User: What is the target here, and where does this antibody Fv sit on it?

Target: MSKEENIEMQGVVIDTLPNTMFRVELENKHIVTAHISGKMRKNYIRILTGDKVTVELTPYDLTKGRIIFRSR

Starting design: VH: EVQLVQSGAEVKKPGSSVKVSCKASGGIILGLVVSWVRQAPGQGLEWMGGIIPLFGKINYAQKFQGRVTITADESTSTAYMELSSLRSEDTAVYYCARVIPNFKTGNKFLDSWGQGTLVTVSS VL: NFMLTQPHSVSESPGKTVTISCTRSSGSIGDNYIYWYQQRPGSAPTTVIYRNDKRPSGVPDRFSGSIDSSSNSASLTISGLKTEDEADYYCQSLDKSLDAVVFGGGTKLTVL

Structure prediction before any mutation:
Amino acid sequence: MSKEENIEMQGVVIDTLPNTMFRVELENKHIVTAHISGKMRKNYIRILTGDKVTVELTPYDLTKGRIIFRSR
Amino acid sequence: EVQLVQSGAEVKKPGSSVKVSCKASGGIILGLVVSWVRQAPGQGLEWMGGIIPLFGKINYAQKFQGRVTITADESTSTAYMELSSLRSEDTAVYYCARVIPNFKTGNKFLDSWGQGTLVTVSS
Amino acid sequence: NFMLTQPHSVSESPGKTVTISCTRSSGSIGDNYIYWYQQRPGSAPTTVIYRNDKRPSGVPDRFSGSIDSSSNSASLTISGLKTEDEADYYCQSLDKSLDAVVFGGGTKLTVL
């Protein structure tokens, strides 16, 4: 599935989970589970609680996504 | 794998309302996109509307605007379709379907269907 | 807003090939994806083709989909017909201006 089919939302990391996954509170107050993108992992980007992130949601389950950008 | 299980058949009088439920398992309703489709006896499929619970977005087919209400309940993982002011022409099997959306193009793929709920409207 | 027109019924013998058409009344057939659903009597529809020409897992490769811009139509082709293919078939697209699902009228396939 291409990036152009997915929706991007802003959120704040509220919890870190095993296997490089994160709990993210989106701007609409809903909480989703997201993993770090391969590009960010390749560039050794660390994600911490409190970080502002952009999450790309999967059309198969909108409560799951991929962190594609971090702003500090 | 997402499965959709609907409430049982109903017999209704003209002028009343019906509320059909659609419970998701193998996933939670908050993460799904759901459409409602009906089929009168011997006739084709007719889209009624849909909901994206995470975004609070609801869209109704023009034909049903004003008579249909589509909702979702996160706590029970259930979507609902309520049709009011029933007429005999509303006798149909009502389906819920999980939609795989494409947010760029708007295309909707109804990839998994509930078993259907027969609603009979008679006096 | 547009309609998708299908033949009301088609029939063909086992082992032969049938094509079910789905013609768009206005705008281009290529503007939006076409999906095909099979519905056996008493059952909910299931997908046989998505995004014009793709088969879900478990759908036999004798089912194929295509788009023809010149006739402004989509087609579902079923080769090597089996009696189990006897069903109603619906095409579906999107009316983007209404954000609405549009179904074709349905085609009853008889295998005789």

Expert: The target is translation initiation factor IF-1 from Buchnera aphidicola subsp. Acyrthosiphon pisum. Its modelled site combines strand residues I7, M9, L26, H30, V32 and L57 with loop residues E4, E5, N28 and P59 through T63. Each chain is numbered sequentially, without an antibody numbering scheme. Every structure and binding effect described here comes from computation, not experiment.

User: The starting design is the first template, meaning the best so far. In CDR-H3, heavy-chain N102 rests against target E5. Should I worry that N102K might wreck binding?

Expert: Yes, binding is predicted to worsen sharply. No reliable pose emerges, so the cause is uncertain. Lysine beside glutamate sounds attractive, but its length may not suit the space asparagine occupies.

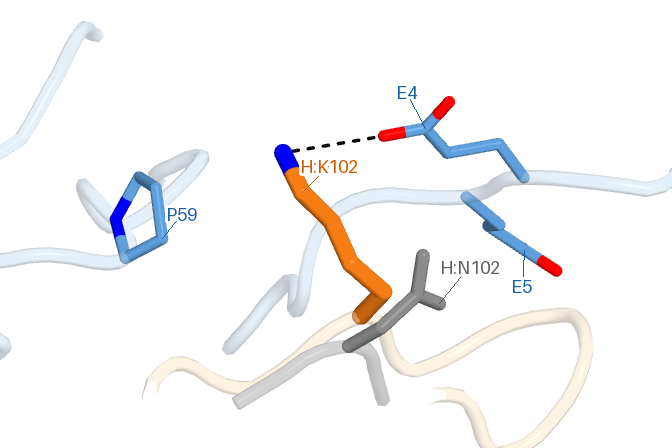
Heavy-chain N102K is shown with the old side chain gray, the new one orange, and target E4, E5 and P59 blue. Throughout, dashed lines are the polar contacts of just the one model drawn; the text follows the consensus of the predictions, so the two can differ.

User: Heavy-chain I100 packs against target Y60. Does binding get worse or better with I100E?

Expert: Much worse, most likely. The variant cannot be placed with confidence. Glutamate probably gives up nonpolar packing against the aromatic ring and brings a charge that is costly to bury.

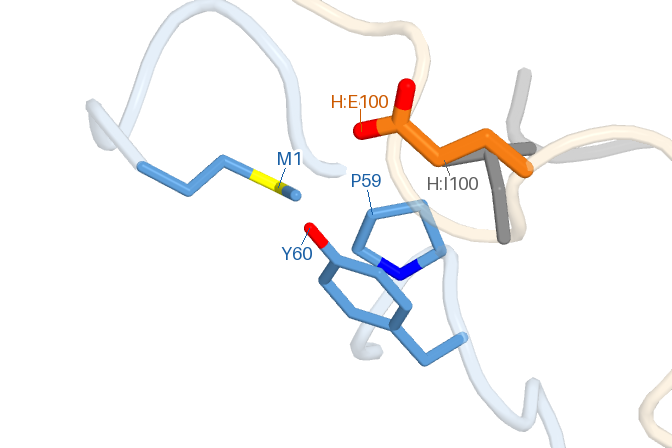
Heavy-chain I100E is overlaid on the template's pose near target P59 and Y60.

User: Heavy-chain F103 lies against target I7 and L62. Can F103Y out-bind the template?

Expert: No, it is predicted to fall far short. Its pose is uncertain, but tyrosine adds only a hydroxyl, which may be poorly accommodated beside these hydrophobic residues.

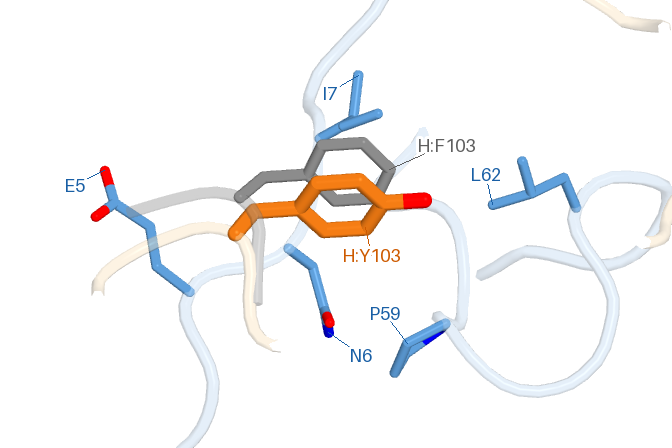
Heavy-chain F103Y appears with target E5, N6, I7, P59 and L62.

User: F103M replaces that same heavy-chain ring on target I7 and L62. Should I be worried about binding?

Expert: Yes, it is expected to weaken, again without a dependable pose. Methionine is nonpolar but flexible, suggesting that phenylalanine's flat, rigid shape matters along with its hydrophobicity.

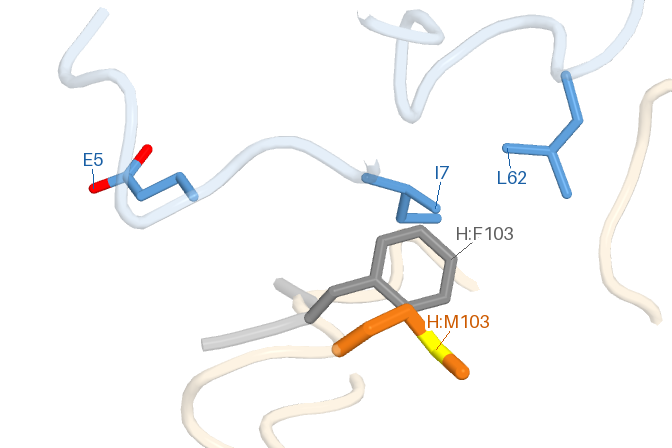
Heavy-chain F103M appears with target E5, I7 and L62.

User: In CDR-H1, heavy-chain L30 touches target T63. Is binding worse or better with L30F?

Expert: Worse, most likely. There is no trustworthy pose to inspect, though the ring may be too bulky for leucine's place.

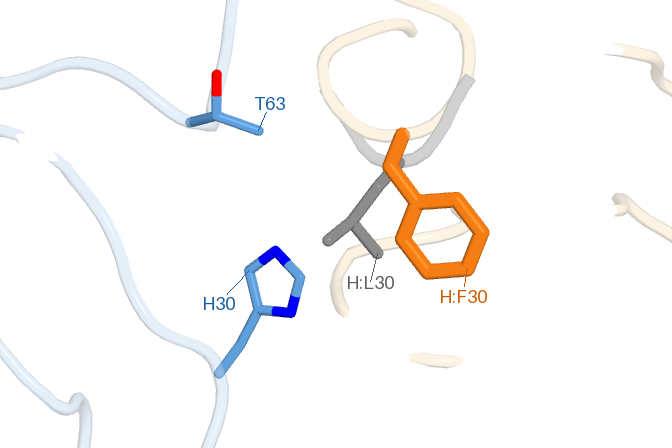
Heavy-chain L30F is shown beside target H30 and T63.

User: Heavy-chain V99 only grazes target P59. Can V99A beat the template?

Expert: No, its predicted binding falls short, and its placement is unclear. So faint a contact hardly explains the loss; valine may instead help support the shape of CDR-H3.

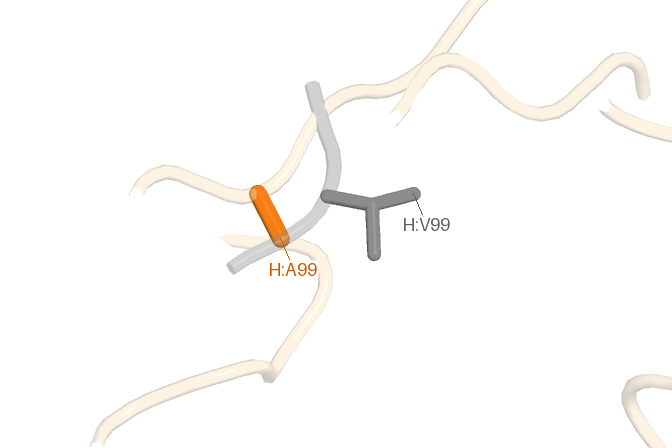
Heavy-chain V99A is overlaid on the template's pose, with no target residue close enough to draw.

User: Back at heavy-chain I100, which meets target Y60, I'm worried I100Y might spoil binding. Should I be?

Expert: Yes, a large loss is predicted, with no convincing pose. Since both tyrosine and glutamate fare badly, this position may need a compact aliphatic side chain.

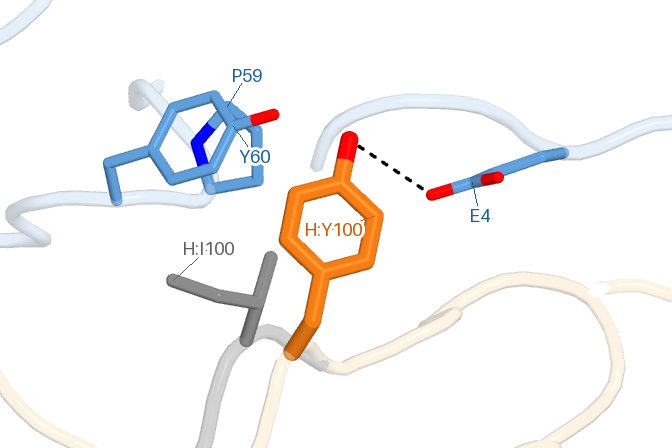
Heavy-chain I100Y appears with target E4, P59 and Y60.

User: Heavy-chain G31 forms a backbone-to-backbone hydrogen bond with target L62. Does G31K make binding worse or better?

Expert: Worse, according to the prediction. Lysine keeps that bond, packs against target D61 and T63, and forms a salt bridge with D61. However, heavy-chain L30 loses its contact with target T63. The new interactions may not repay the disturbance to the loop's packing.

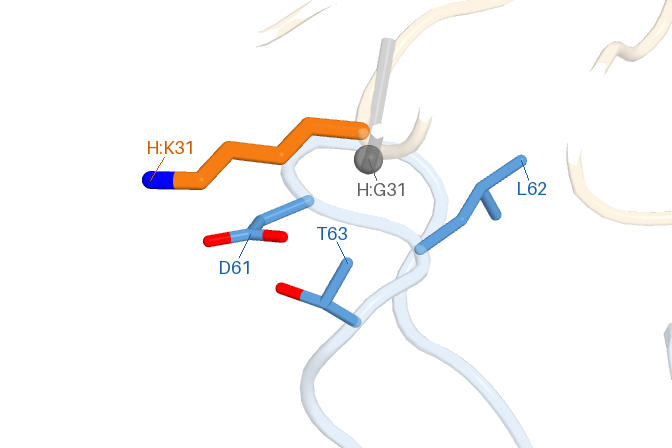
Heavy-chain G31K is shown with target D61, L62 and T63.

User: Heavy-chain P101 sits against target P59. Can P101D bind more tightly than the template?

Expert: No, it is computed to bind less well. Aspartate only brushes target P59, although heavy-chain I100 now packs there. Proline's nonpolar ring and its restraint on the backbone are probably both missed.

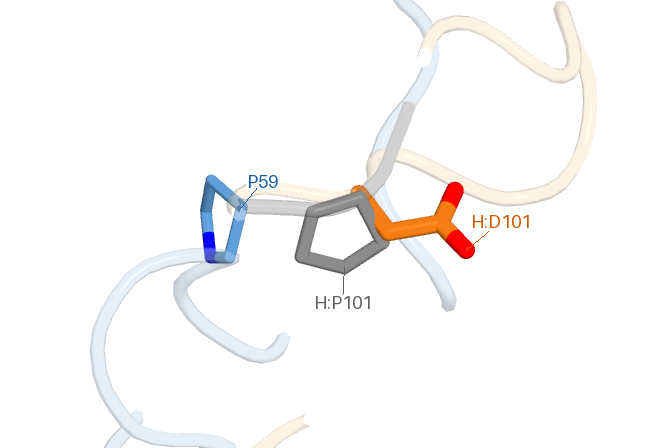
Heavy-chain P101D is shown beside target P59.

User: Given the backbone bond from heavy-chain G31 to target L62, should I worry about G31Y?

Expert: Yes, predicted binding drops steeply. The pose is unresolved, but a large ring could crowd a spot where the backbones approach closely.

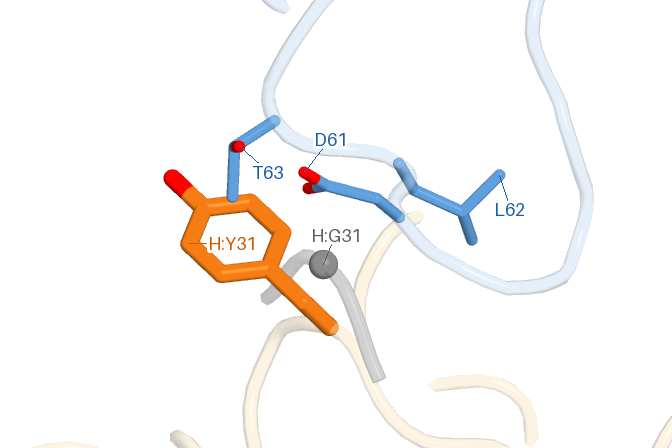
Heavy-chain G31Y appears with target D61, L62 and T63.

User: G31V puts a smaller residue than tyrosine at that heavy-chain contact with target L62. Is it worse or better than the template?

Expert: Far worse, most likely, and it also lacks a reliable pose. With lysine, tyrosine and valine all losing, the loop seems to need glycine's small size or backbone freedom.

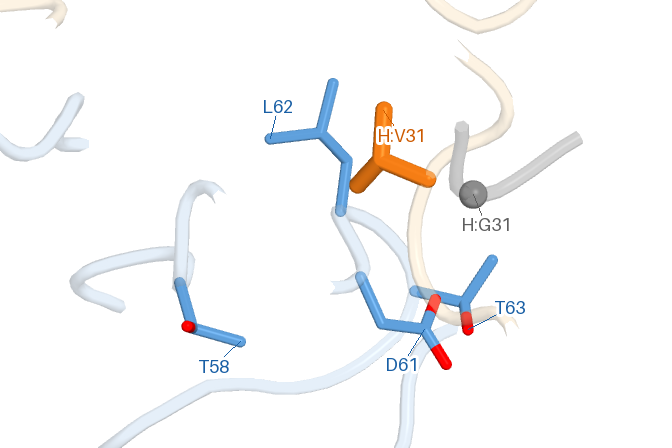
Heavy-chain G31V is overlaid on the template's pose near target T58, D61, L62 and T63.

User: Heavy-chain I28 makes only glancing contact with target T63. Can I28A out-bind the template?

Expert: Yes, it is predicted to, and I28A joins the template. Alanine has no stable contact with the target, so contacts do not explain the gain. Trimming the side chain might let CDR-H1 settle more comfortably.

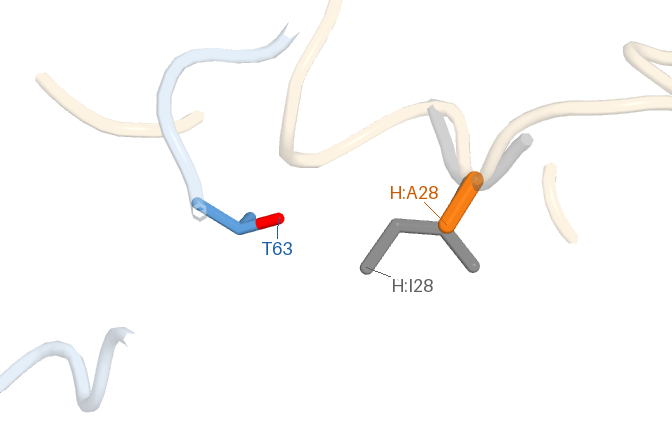
Heavy-chain I28A is shown with target T63.

User: In this step, I100V shortens the heavy-chain isoleucine lying on target Y60. Should I fear for binding?

Expert: Yes, it is predicted to weaken relative to the new template. Valine still meets target Y60, but presumably covers it less fully. Its loss is milder than those of glutamate and tyrosine, consistent with a preference for isoleucine's size and chemistry.

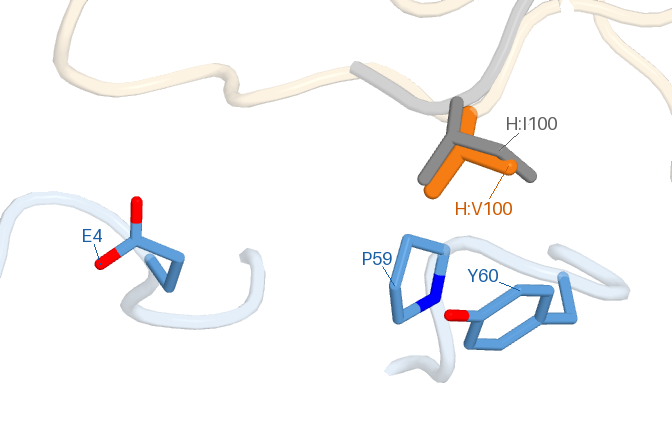
Heavy-chain I100V appears with target E4, P59 and Y60.

User: In CDR-H2, heavy-chain F55 nestles against target I7, M9 and L62. Does binding get worse or better with F55N?

Expert: Much worse, most likely. No dependable arrangement emerges. A small polar amide is probably a poor cover for this hydrophobic patch.

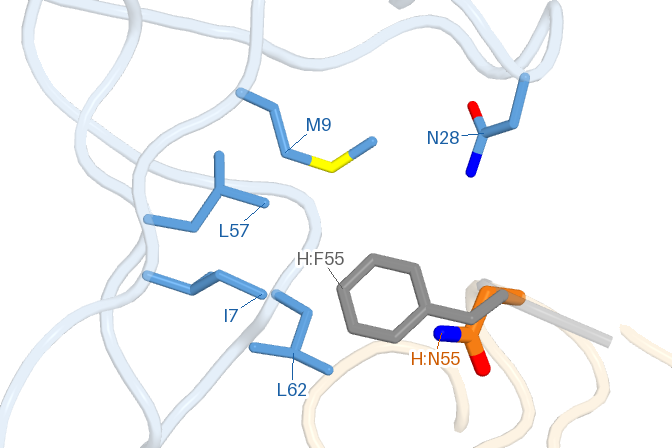
Heavy-chain F55N is overlaid on the template's pose near target I7, M9 and L62.

User: Heavy-chain L54 packs against target H30 and L62, while its backbone hydrogen-bonds to target N28. Can L54M outdo the template?

Expert: Yes, tighter binding is predicted, so L54M is carried forward with I28A. Methionine preserves those interactions and also reaches target T63. Its longer, unbranched chain may follow the surface better while staying nonpolar.

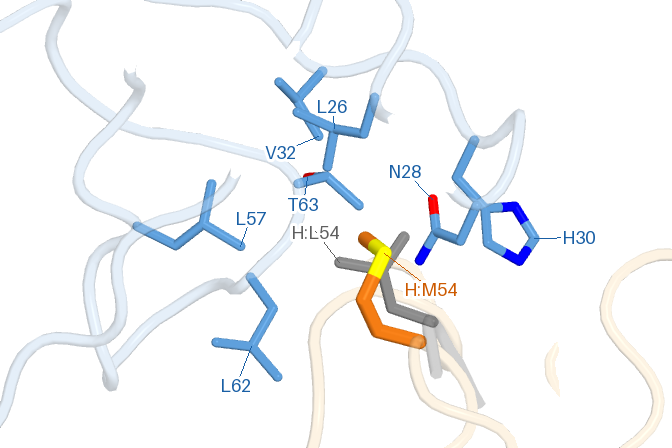
Heavy-chain L54M appears among target residues including N28, H30, L62 and T63.

User: Light-chain D31, in CDR-L1, has no lasting contact with the target. Should I worry that D31N might harm binding?

Expert: No, it seems to leave predicted binding about the same, and the template keeps aspartate. Asparagine makes no lasting contact either, so this charge probably matters little.

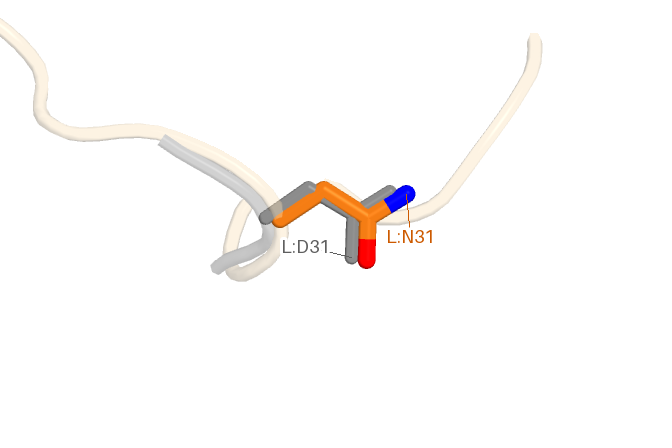
Light-chain D31N is shown with no target residue near enough to draw.

User: Heavy-chain G56 also lacks a consistent target contact. Is binding worse or better with G56D?

Expert: Better, most likely, and G56D enters the template. Aspartate gains no consistent contact, leaving the improvement unexplained. An effect on CDR-H2 shape or longer-range electrostatics is possible.

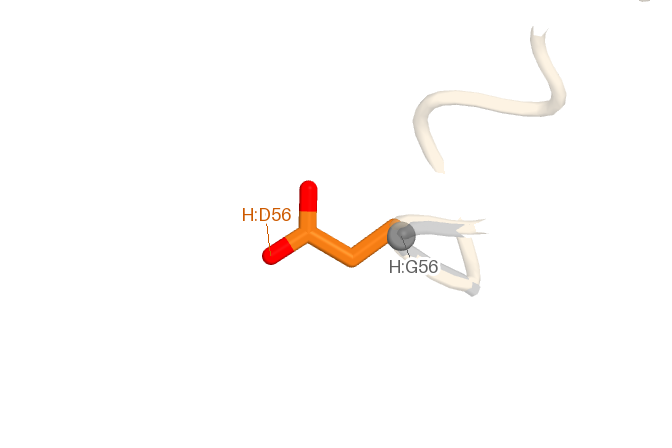
Heavy-chain G56D is shown with no target residue close enough to include.

User: In this template, heavy-chain F55 rests on target I7 and M9. Can F55L out-bind it?

Expert: No, it is predicted to fall short. Leucine still touches both residues, and contacts appear elsewhere: heavy-chain M54 packs against target V32, heavy-chain D56 hydrogen-bonds to target H30, and heavy-chain F103 forms a backbone-to-backbone hydrogen bond with target E5. The contacts alone do not explain the loss. Together with F55N, it suggests that the broad aromatic ring fills this patch better than smaller side chains.

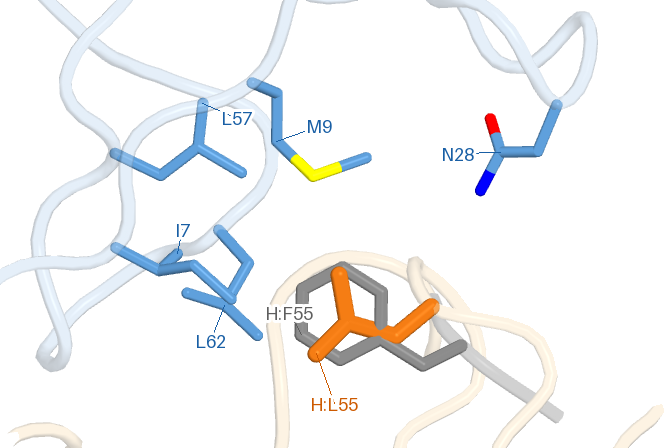
Heavy-chain F55L appears with target I7, M9, N28, L57 and L62.

User: Which design comes out best overall?

Expert: The one carrying heavy-chain I28A, L54M and G56D. It is predicted to bind far better than the starting design, with moderate confidence in its modelled interface.

Final design: VH: EVQLVQSGAEVKKPGSSVKVSCKASGGAILGLVVSWVRQAPGQGLEWMGGIIPMFDKINYAQKFQGRVTITADESTSTAYMELSSLRSEDTAVYYCARVIPNFKTGNKFLDSWGQGTLVTVSS VL: NFMLTQPHSVSESPGKTVTISCTRSSGSIGDNYIYWYQQRPGSAPTTVIYRNDKRPSGVPDRFSGSIDSSSNSASLTISGLKTEDEADYYCQSLDKSLDAVVFGGGTKLTVL

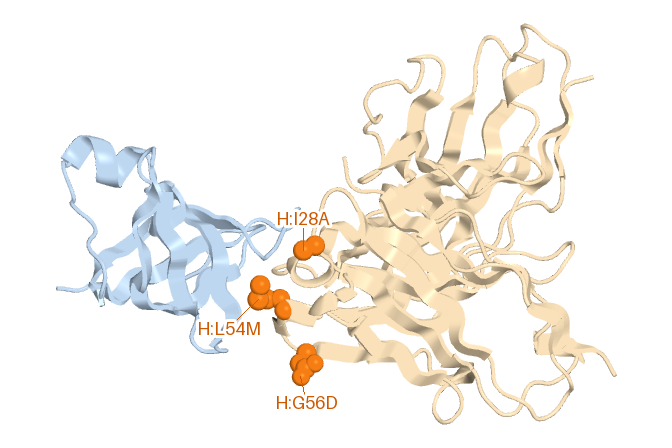
The whole final complex shows the target in pale blue and the binder in pale orange, with the side chains changed by heavy-chain I28A, L54M and G56D as orange spheres.

User: What does this target want from a binder?

Expert: The predictions favor closely fitted nonpolar side chains on the heavy-chain loops. Heavy-chain F55 covers target I7 and M9, and heavy-chain F103 covers target I7 and L62; phenylalanine beats the replacements tried at both. Target Y60 and P59 are best served by heavy-chain I100 and P101, respectively. Around target H30 and T63, the favored heavy-chain residues are leucine at 30 and flexible methionine at 54.

Hydrogen bonds involving backbone atoms accompany this packing. They link heavy-chain G31 to target L62, heavy-chain M54 to target N28, and heavy-chain R98, which no step tests, to target Y60. Away from direct contact, the predictions favor heavy-chain A28 and D56, for uncertain reasons.

Among heavy-chain edits, they argue against replacing G31, enlarging L30, shrinking F55, V99 or I100, and putting polar groups into the hydrophobic contacts. They also discourage lysine at heavy-chain 31 or 102 despite the acidic target residues nearby: at these positions, fit appears to matter more than complementary charge.